The binder covered a patch where the end of a helix, neighbouring strands and two loops meet on an iron-molybdenum cofactor-binding protein from Deferribacterales. This surface offers a cluster of hydrophobic side chains, a few charges and a stretch of exposed backbone.

Target sequence: MKIAIPLDYNKRISDHFGHSQYFLVAEFVDNQVKNKNIFDAPDHQFGSYPMWLISQNIDVLICKGIGHKAVEILNNKGVKVITGVESADPDEALDKFVKGEVTSTGAFCEGGSSCH

The starting binder was a nanobody (VHH): QVQLQESGGGLVQAGDSLRLSCTTSGSLFDFQAVGWFRQAPGEEREFGASIAITGYTKYADSVKGRFTISRDNAKNTVYLQMNSLKAEDTAVYYCAAFGFGGRPTVEEADYWGQGTQVTVSS

In silico complex, binder last:
Amino acid sequence: MKIAIPLDYNKRISDHFGHSQYFLVAEFVDNQVKNKNIFDAPDHQFGSYPMWLISQNIDVLICKGIGHKAVEILNNKGVKVITGVESADPDEALDKFVKGEVTSTGAFCEGGSSCH
Amino acid sequence: QVQLQESGGGLVQAGDSLRLSCTTSGSLFDFQAVGWFRQAPGEEREFGASIAITGYTKYADSVKGRFTISRDNAKNTVYLQMNSLKAEDTAVYYCAAFGFGGRPTVEEADYWGQGTQVTVSS
């Protein structure tokens, strides 16, 4: 299983997926992170970030903010998107994901509570 | 609506083994964890074991070493293998599923099964 986390310039979890400077990609096998690498994000072009993640065989994206179109592209290719995570620390978010203990705002929508 | 269906409960003798199954009507990939909880007569429902989407497992101290939780993603089923059963393991066993905002606790389950009775005679 491969997990991606979008990172900002300071290598913290990006506030918005589309403004990321890097991606943390972690491969998970048998309760353990086997590989963990930071990649430069692709050039800023429409759809380039979702397509890059698909090309990397990402199974799960863990993020804060993300647009509906990006989620649609990813979901259509079988990528699970976890939105609204509250941590800015990618290692903390990864550890909680591993343990099945991710906390998030739960709403899968830009702009708040209308997505119940 | 997600439905959880437990099976495999019954009457066994102390020292016996029993395997519980929990099948979801949806995909196991929709949950960050699935767990087994149990409730003995006159007691509160308590955590037994959980398995995360990653395969990471947790166990209550009272069952650690005797119970094993596992998942079959192709069958959308979570199993609880219960070995070396004791009279104090007698309870209704409930399957619970947890979304990506809920930790594996009684209070934070999104879905519950109807429960299956396990009775261990001495």
């Amino acid at each position: 299983m491969k997990i991606a986390i979008p990172l900002d310039y300071n290598k913290r979890i990006s506030d918005h997926f589309g403004h990321s400077q890097y991606f943390l990609v972690a491969e998970f096998v048998d309760n353990q992170v086997k590989n963990k690498n930071i990649f430069d994000a692709p050039d800023h072009q429409f759809g380039s970030y979702p397509m890059w993640l698909i090309s990397q065989n990402i199974d799960v994206l863990i993020c804060k903010g993300i647009g509906h179109k990006a989620v649609e592209i990813l979901n259509n290719k079988g990528v699970k998107v976890i939105t609204g995570v509250e941590s800015a620390d990618p290692d903390e978010a990864l550890d909680k994901f591993v343990k099945g203990e991710v906390t998030s705002t739960g709403a899968f929508c830009e702009g708040g509570s209308s997505c119940h | 609506q997600v439905q959880l269906q437990e099976s495999g409960g019954g009457l066994v003798q102390a020292g016996d083994s029993l395997r519980l199954s929990c099948t979801t009507s949806g995909s196991l990939f929709d949950f960050q964890a699935v767990g087994w909880f149990r409730q003995a007569p006159g007691e509160e429902r308590e955590f037994g074991a959980s398995i995360a989407i990653t395969g990471y497992t947790k166990y209550a101290d009272s069952v650690k070493g005797r119970f094993t939780i596992s998942r079959d993603n192709a069958k959308n089923t979570v199993y609880l293998q219960m070995n070396s059963l004791k009279a104090e393991d007698t309870a209704v066993y409930y399957c619970a599923a947890f979304g990506f905002g809920g930790r594996p606790t009684v209070e934070e389950a999104d879905y519950w099964g109807q429960g299956t009775q396990v009775t261990v005679s001495s």

Structures and effects on binding all came from a computer model's assessment of the interface, and none was measured. Numbering is sequential along each chain and follows no antibody scheme.

At the start, the binder's CDR2 laid I53 and T54 against the target's hydrophobic M1, F28, F97 and V98, with Y56 on target K99 and K58 salt-bridged to target E101. In CDR1, D30 paired with target K80, and Q32 hydrogen-bonded to the backbone of target E101 and V102. In CDR3, F100 rested on target K80 and I82, and R103 on target E101. Each variant was made from, and compared with, the best design so far, called the reference. Swaps always refer to the binder.

## Variant 1: F29S+Q32D

F29S+Q32D ranked far worse than the starting design, and the model could not place it reliably. Binder F29 had only grazed target K80, whereas Q32 had bonded to the target's loop backbone. Aspartate is shorter and lacks glutamine's hydrogen-bond donor, making Q32D the likelier cause, though the swaps were not separated.

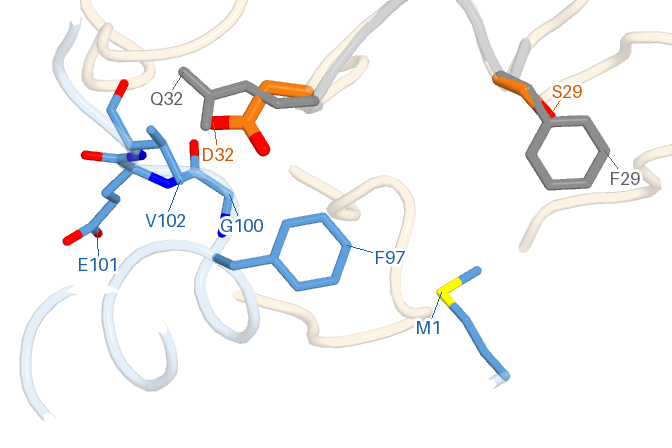
Q32D and F29S are overlaid near target M1, F97 and G100 to V102, with old side chains gray, new ones orange and target residues blue. Here and below, any dashes link polar atoms that lie close in one sampled model; some don't hold up in repeat predictions, and the text doesn't count them.

## Variant 2: Q32D+G102R

Q32D+G102R came out far behind in the prediction, with no dependable binding geometry. Binder G102 had lain lightly against target G100 and V102. Arginine adds much bulk there, but the swap shared with the previous variant again cast suspicion on losing the glutamine.

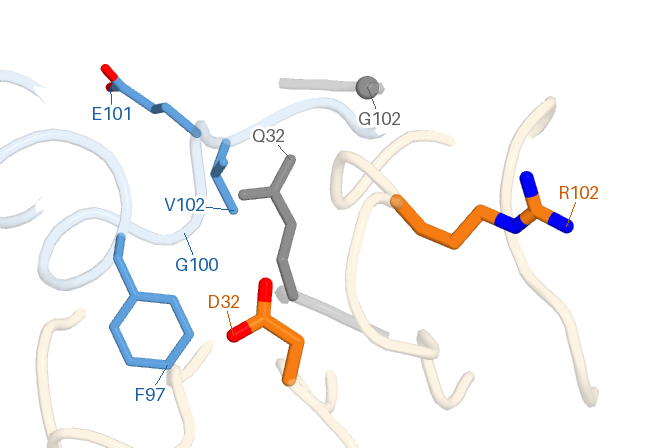
Q32D and G102R are shown with target F97, G100, E101 and V102.

## Variant 3: G55H+Y56D

G55H+Y56D was expected to hurt binding badly, and no convincing complex emerged. Binder Y56 had leaned on target K99, and G55 had just reached target N31. Aspartate might seem a natural partner for lysine, but it gives up the broad ring that can cover lysine's hydrocarbon stem. Replacing glycine may also have strained the CDR2 turn.

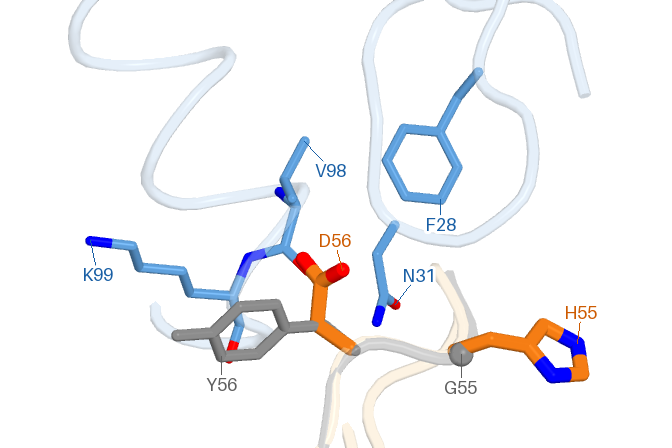
Y56D and G55H are overlaid beside target F28, N31, V98 and K99.

## Variant 4: T54I+R103L+P104I

T54I+R103L+P104I underperformed severely in silico, and its position on the target was uncertain. Binder T54 had sat among target F28, F97 and V98, hydrogen-bonding to the V98 backbone, while R103 and, more faintly, P104 had met target E101. A hydroxyl, a charge and a rigid ring disappeared together, so no single loss could be blamed.

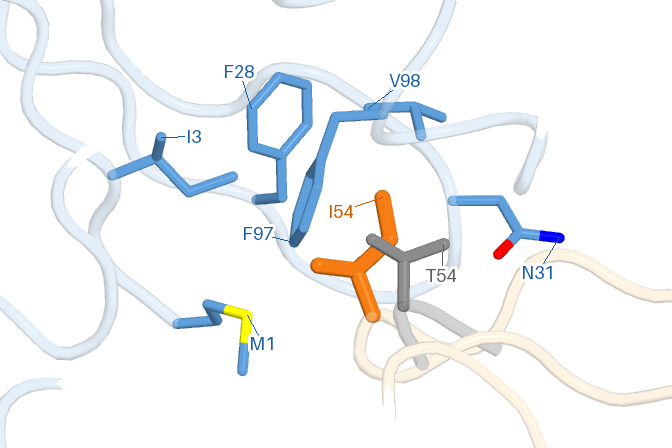
T54I is shown among target M1, F28, N31, F97 and V98.

## Variant 5: I53F+G55N

With I53F+G55N, the design ranked worse. The phenylalanine touched target M1 and F97 as the isoleucine had, and position 55 still only brushed target N31. Binder G101 gained a backbone hydrogen bond with target V102, but binder T54 lost contact with target F97. The larger ring may have disturbed its neighbour's fit.

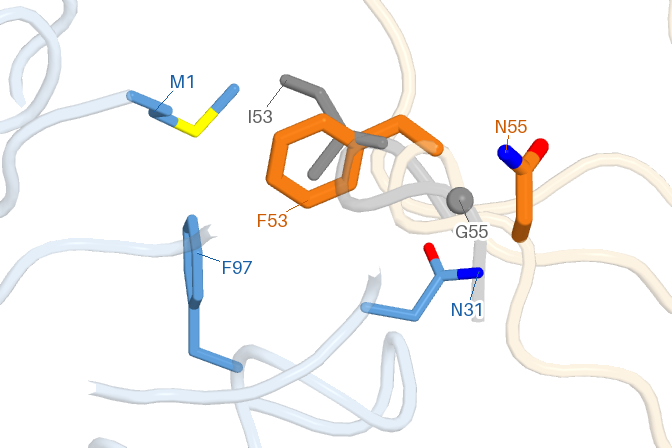
I53F and G55N appear with target M1, N31 and F97.

## Variant 6: F29D+A52Y+G101S

F29D+A52Y+G101S was predicted to weaken binding greatly, and it yielded no trustworthy arrangement. All three original residues had made only glancing contact, A52 with target V98, K99 and G100. Light contact need not mean spare room, and tyrosine may have been too large there, though either other swap could have contributed.

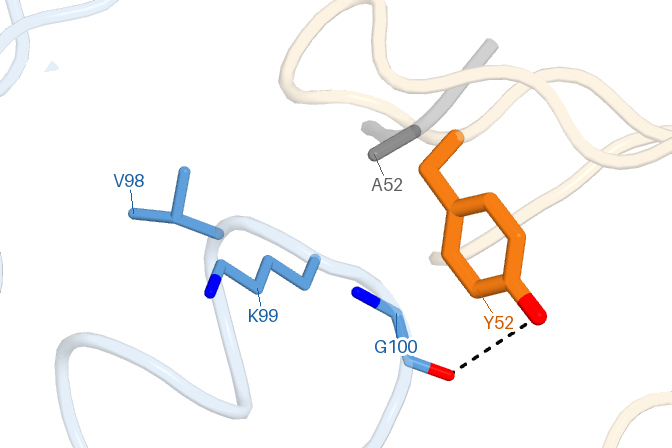
A52Y is shown beside target V98, K99 and G100.

## Variant 7: Q32N

Q32N alone fell far behind in the prediction, leaving the model unsure where the binder sat. Asparagine keeps the amide but is one methylene shorter. Since the glutamine had rested on target G100 and bonded to the backbone of target E101 and V102, this suggested that reach mattered as well as chemistry.

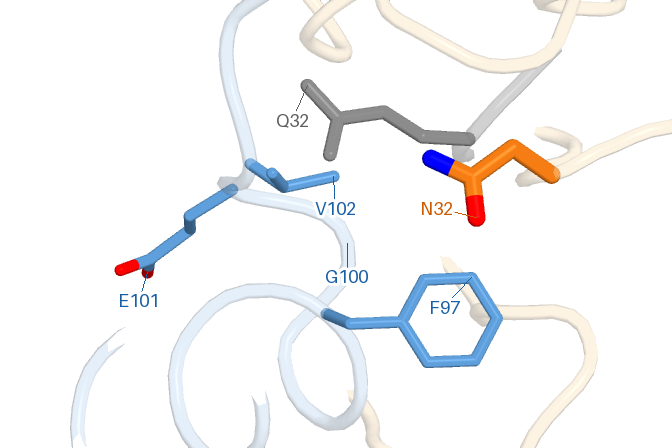
Q32N is drawn with target F97, G100, E101 and V102.

## Variant 8: T54L+F100M

T54L+F100M outperformed the starting design in silico and became the reference. Leucine gave up threonine's hydrogen bond to target V98 but kept its packing partners, spread onto target M1, D30 and N31, and formed a backbone hydrogen bond with that N31. Binder M100 covered target K80 and I82 as before, and binder F29 settled against target M1. Better filling of the hydrophobic cluster was a plausible explanation, although the two swaps were not tested apart.

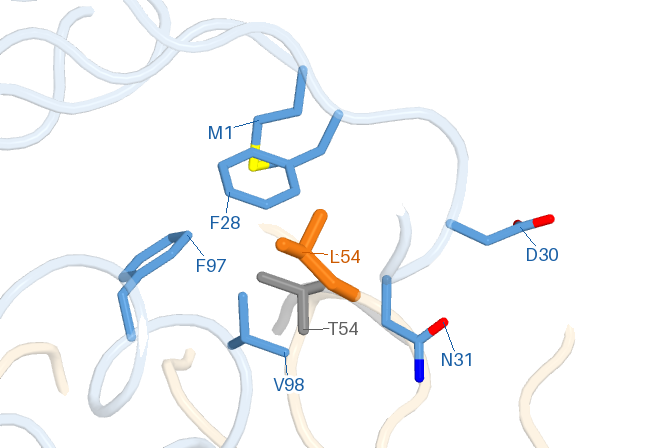
T54L is shown among target M1, F28, D30, N31, F97 and V98.

## Variant 9: L54I

L54I ranked worse than the new reference. Isoleucine retained the hydrophobic partners but lost the contact with target D30 and the backbone bond with target N31, while binder Y56 picked up target V98. The two side chains are isomers, so shape probably decided the matter: branching next to the backbone seemed to suit this site less well.

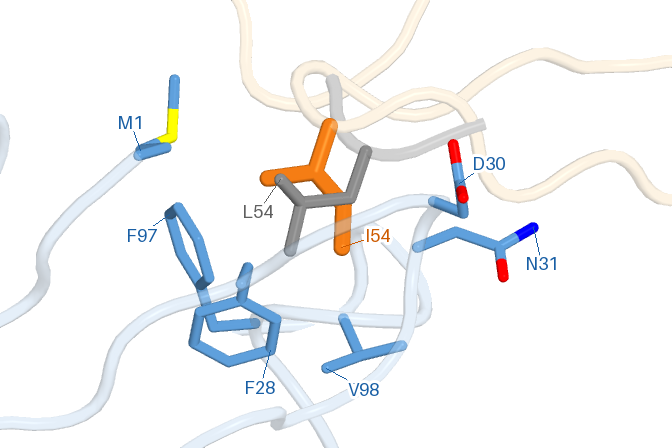
L54I is drawn with target M1, F28, D30, N31, F97 and V98.

## Variant 10: F29V+K58I+P104L

A large loss of binding was predicted for F29V+K58I+P104L, which could not be placed with confidence. Isoleucine cannot make the salt bridge that binder K58 had formed with target E101. The variant also shrank the side chain lying on target M1 and removed a proline near target G100, so the charge pair was only one candidate.

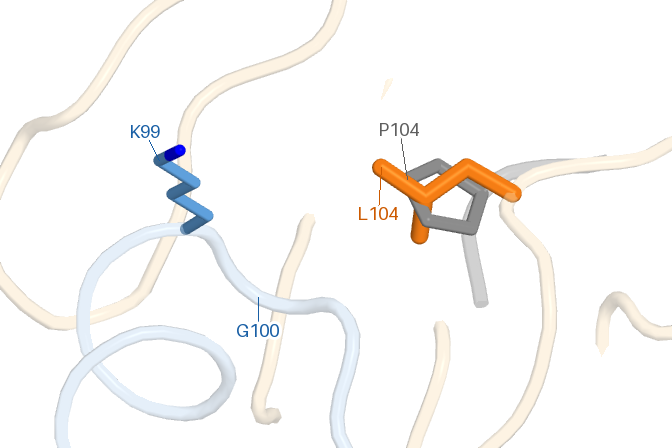
P104L is overlaid next to target K99 and G100.

## Variant 11: Q32R

Q32R underperformed in silico. Arginine still lay against target G100, but it bonded to that residue's backbone instead of V102's, and the binder shifted. Binder A52 and Y56 gained contacts, while I53 left target M1 and L54 lost both target D30 and its bond with target N31. The longer side chain apparently fitted only by moving CDR2.

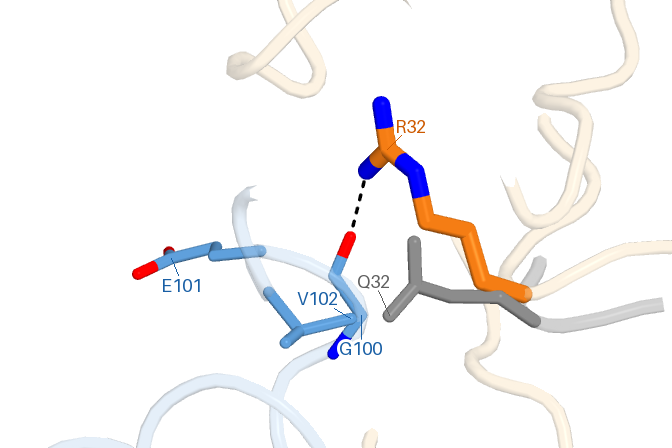
Q32R appears beside target G100, E101 and V102.

## Variant 12: V106P

V106P came out ahead in the prediction and was carried forward. The valine had made no consistent contact, whereas proline rested on target E101 and T103. Binder R103 traded its packing on those residues for a hydrogen bond to the target V102 backbone. Binder A52 gained target K99 and Y56 gained target V98, although M100 lost target K80. Proline may have helped both by adding contact and by stiffening CDR3.

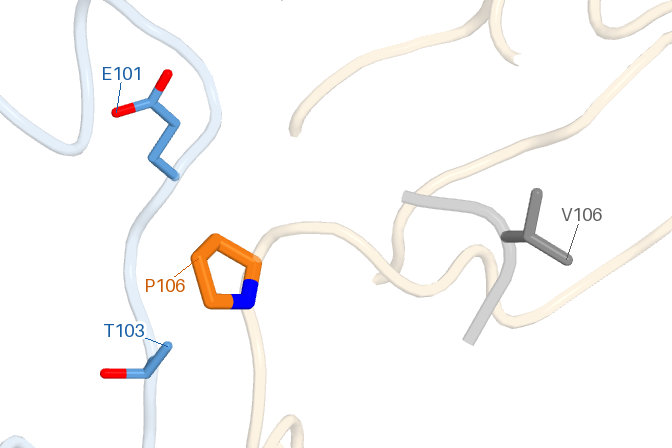
V106P is overlaid beside target E101 and T103.

## Variant 13: I53V+R103P

I53V+R103P ranked far worse. The smaller valine held target F97 but no longer reached target M1. Binder R103 had hydrogen-bonded to the backbone of target V102 and S104, and proline, which has no donor, merely skimmed target T103 and S104. Binder Y56 and P106 also lost contacts. In this setting, nothing appeared to replace the missing bonds.

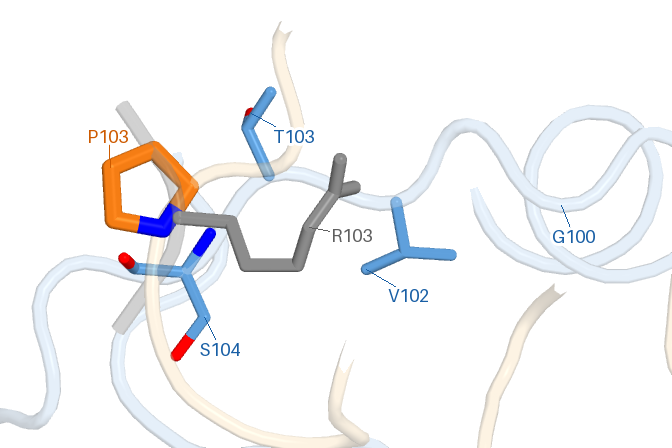
R103P is shown with target G100, V102, T103 and S104.

## Variant 14: Q32G+Y56M

Q32G+Y56M was expected to hurt a great deal, and the model found no reliable complex. Glycine removed the side chain that had bonded to the target V102 backbone, and methionine replaced the ring lying on target V98 and K99. The result fitted the sensitivity of binder position 32 but said little about methionine itself.

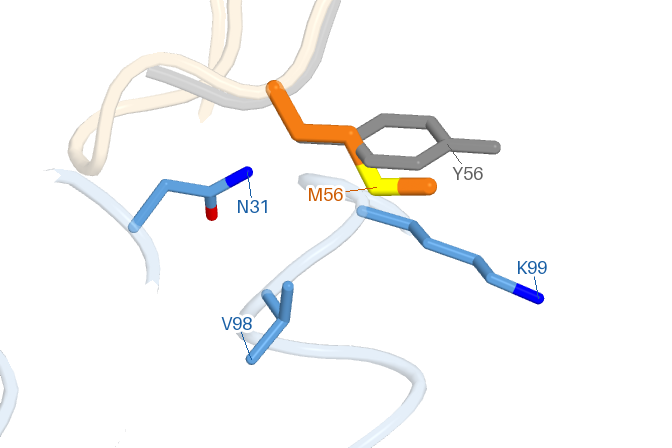
Y56M is overlaid near target N31, V98 and K99.

## Variant 15: A52Y+Y56W

The prediction put A52Y+Y56W far behind, without a settled placement. Binder A52 and Y56 had both touched target K99, so enlarging both may have crowded the end of the target helix. This was also the second time A52Y had appeared in a severe loss.

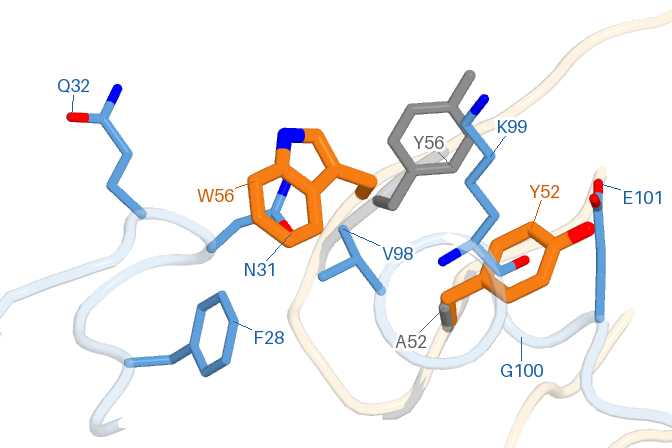
Y56W and A52Y are overlaid near target F28, N31 and V98 to E101.

## Variant 16: F29S+G102R+R103P

F29S+G102R+R103P was predicted to strengthen binding, and all three swaps entered the reference. Binder P103 lay on target E101 and T103, while P106 let go of T103. The hydrogen bonds from binder positions 102 and 103 vanished, but G101 now bonded backbone to backbone with target S104. Binder Q32 added a bond to target G100, and M100 regained target K80. S29 and R102 themselves made only faint contact.

Each swap had earlier been part of a much poorer variant. Together, they may have let CDR3 settle differently, keeping a backbone link to target S104 despite the proline.

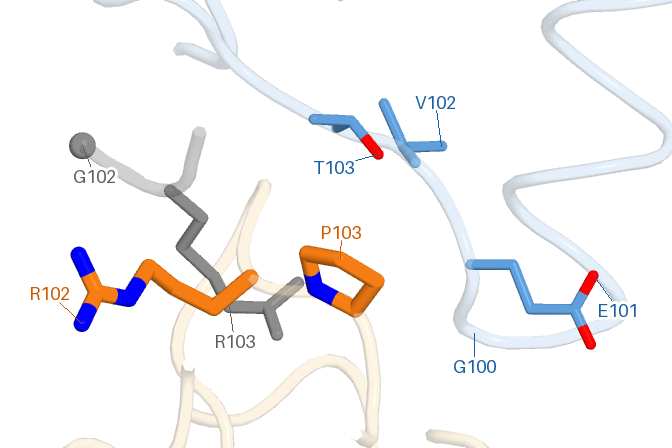
R103P and G102R are overlaid along target G100, E101, V102 and T103.

## Variant 17: I53V+D110E

I53V+D110E ranked about level with the reference and was not kept. This time valine reached both target M1 and F97, and binder position 110 stayed out of steady contact. Binder M100 gained target V60 and F97, while A52, Y56 and P104 lost contacts. Valine thus seemed tolerable at position 53, at least in this background.

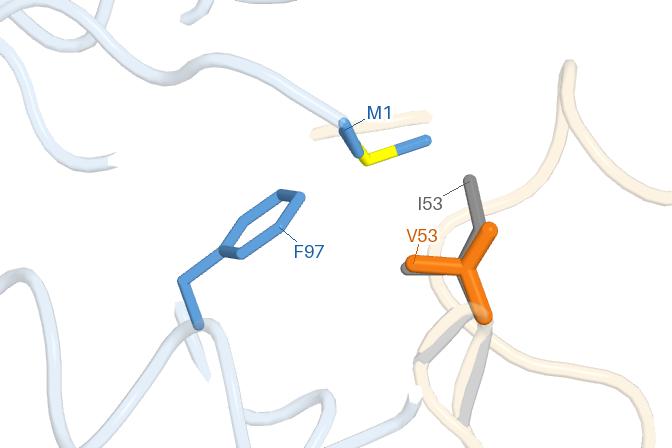
I53V is shown against target M1 and F97.

## Variant 18: D30L+G55L+G101I

D30L+G55L+G101I underperformed heavily in silico and gave no credible bound structure. Leucine removed binder D30's salt bridge with target K80. Bulky side chains also replaced two glycines, including binder G101, whose backbone had bonded to target S104. Lost charge pairing, crowding or altered loop shape could each have been responsible.

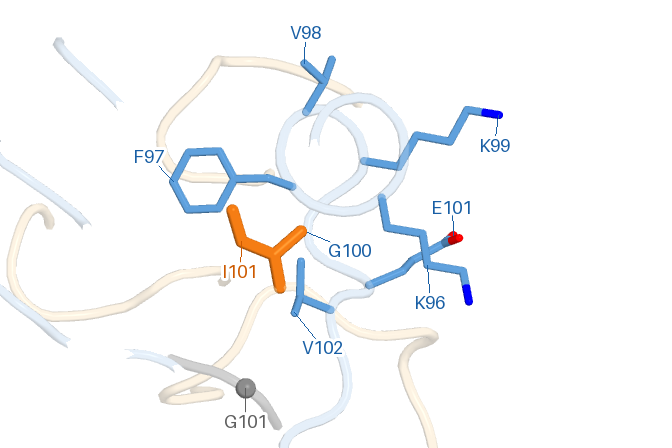
G101I is overlaid beside the target stretch from K96 to V102.

## Variant 19: A52D+L54F

A52D+L54F ranked far worse, and its placement was unreliable. Aspartate put a charge where binder A52 had fitted against target K99, and phenylalanine may have overfilled the hydrophobic site that leucine occupied. Their separate effects remained unknown.

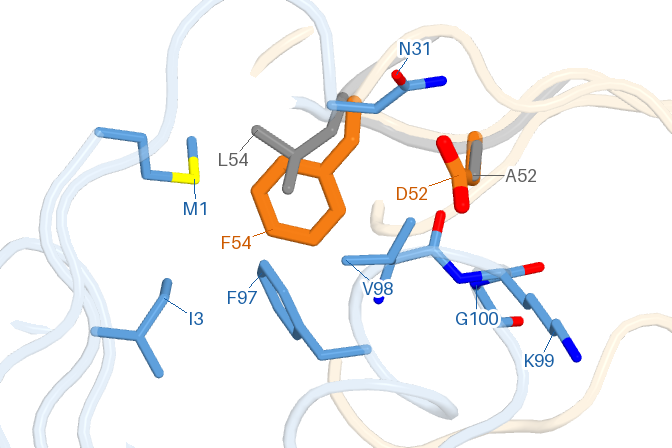
L54F and A52D are overlaid among target M1, N31 and F97 to G100.

## The final design and what the target wants

The best design was variant 16, which carried F29S+T54L+F100M+G102R+R103P+V106P. It ranked far better than the start, and its interface was predicted with confidence.

Final sequence: QVQLQESGGGLVQAGDSLRLSCTTSGSLSDFQAVGWFRQAPGEEREFGASIAILGYTKYADSVKGRFTISRDNAKNTVYLQMNSLKAEDTAVYYCAAFGMGRPPTPEEADYWGQGTQVTVSS

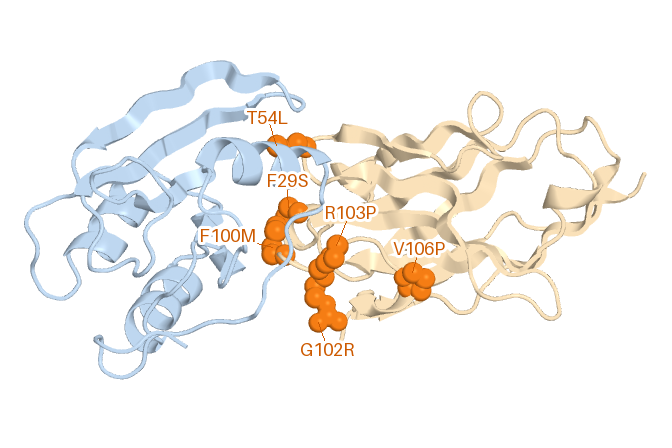
The whole final complex is shown with the target pale blue, the binder pale orange and side chains that differ from the start as orange spheres.

The predictions favored medium-sized aliphatic side chains on the target's M1, F28, F97 and V98 cluster: leucine over isoleucine at binder position 54, and isoleucine or possibly valine at 53. Beside them, a small A52 and an aromatic Y56 covered target K99, while binder M100 lay on target K80 and I82.

Along the target loop from G100 to S104, they favored hydrogen bonds to the backbone and compact packing. Binder position 32 called for glutamine, with both asparagine and arginine ranking worse on their own. In CDR3, G101 bonded to target S104 and prolines at 103, 104 and 106 lined target E101, although only P106 was shown to help by itself. Salt bridges from binder D30 to target K80 and from binder K58 to target E101 remained in the final design.

The predictions argued most directly against replacing binder Q32 or L54. Removing either salt bridge, or adding bulk at binder positions 52 to 56 and 101 beyond that of the final design, also accompanied losses, but always alongside other swaps. Such combined losses were weaker evidence, since three swaps from poorly ranked variants ended up in the best design.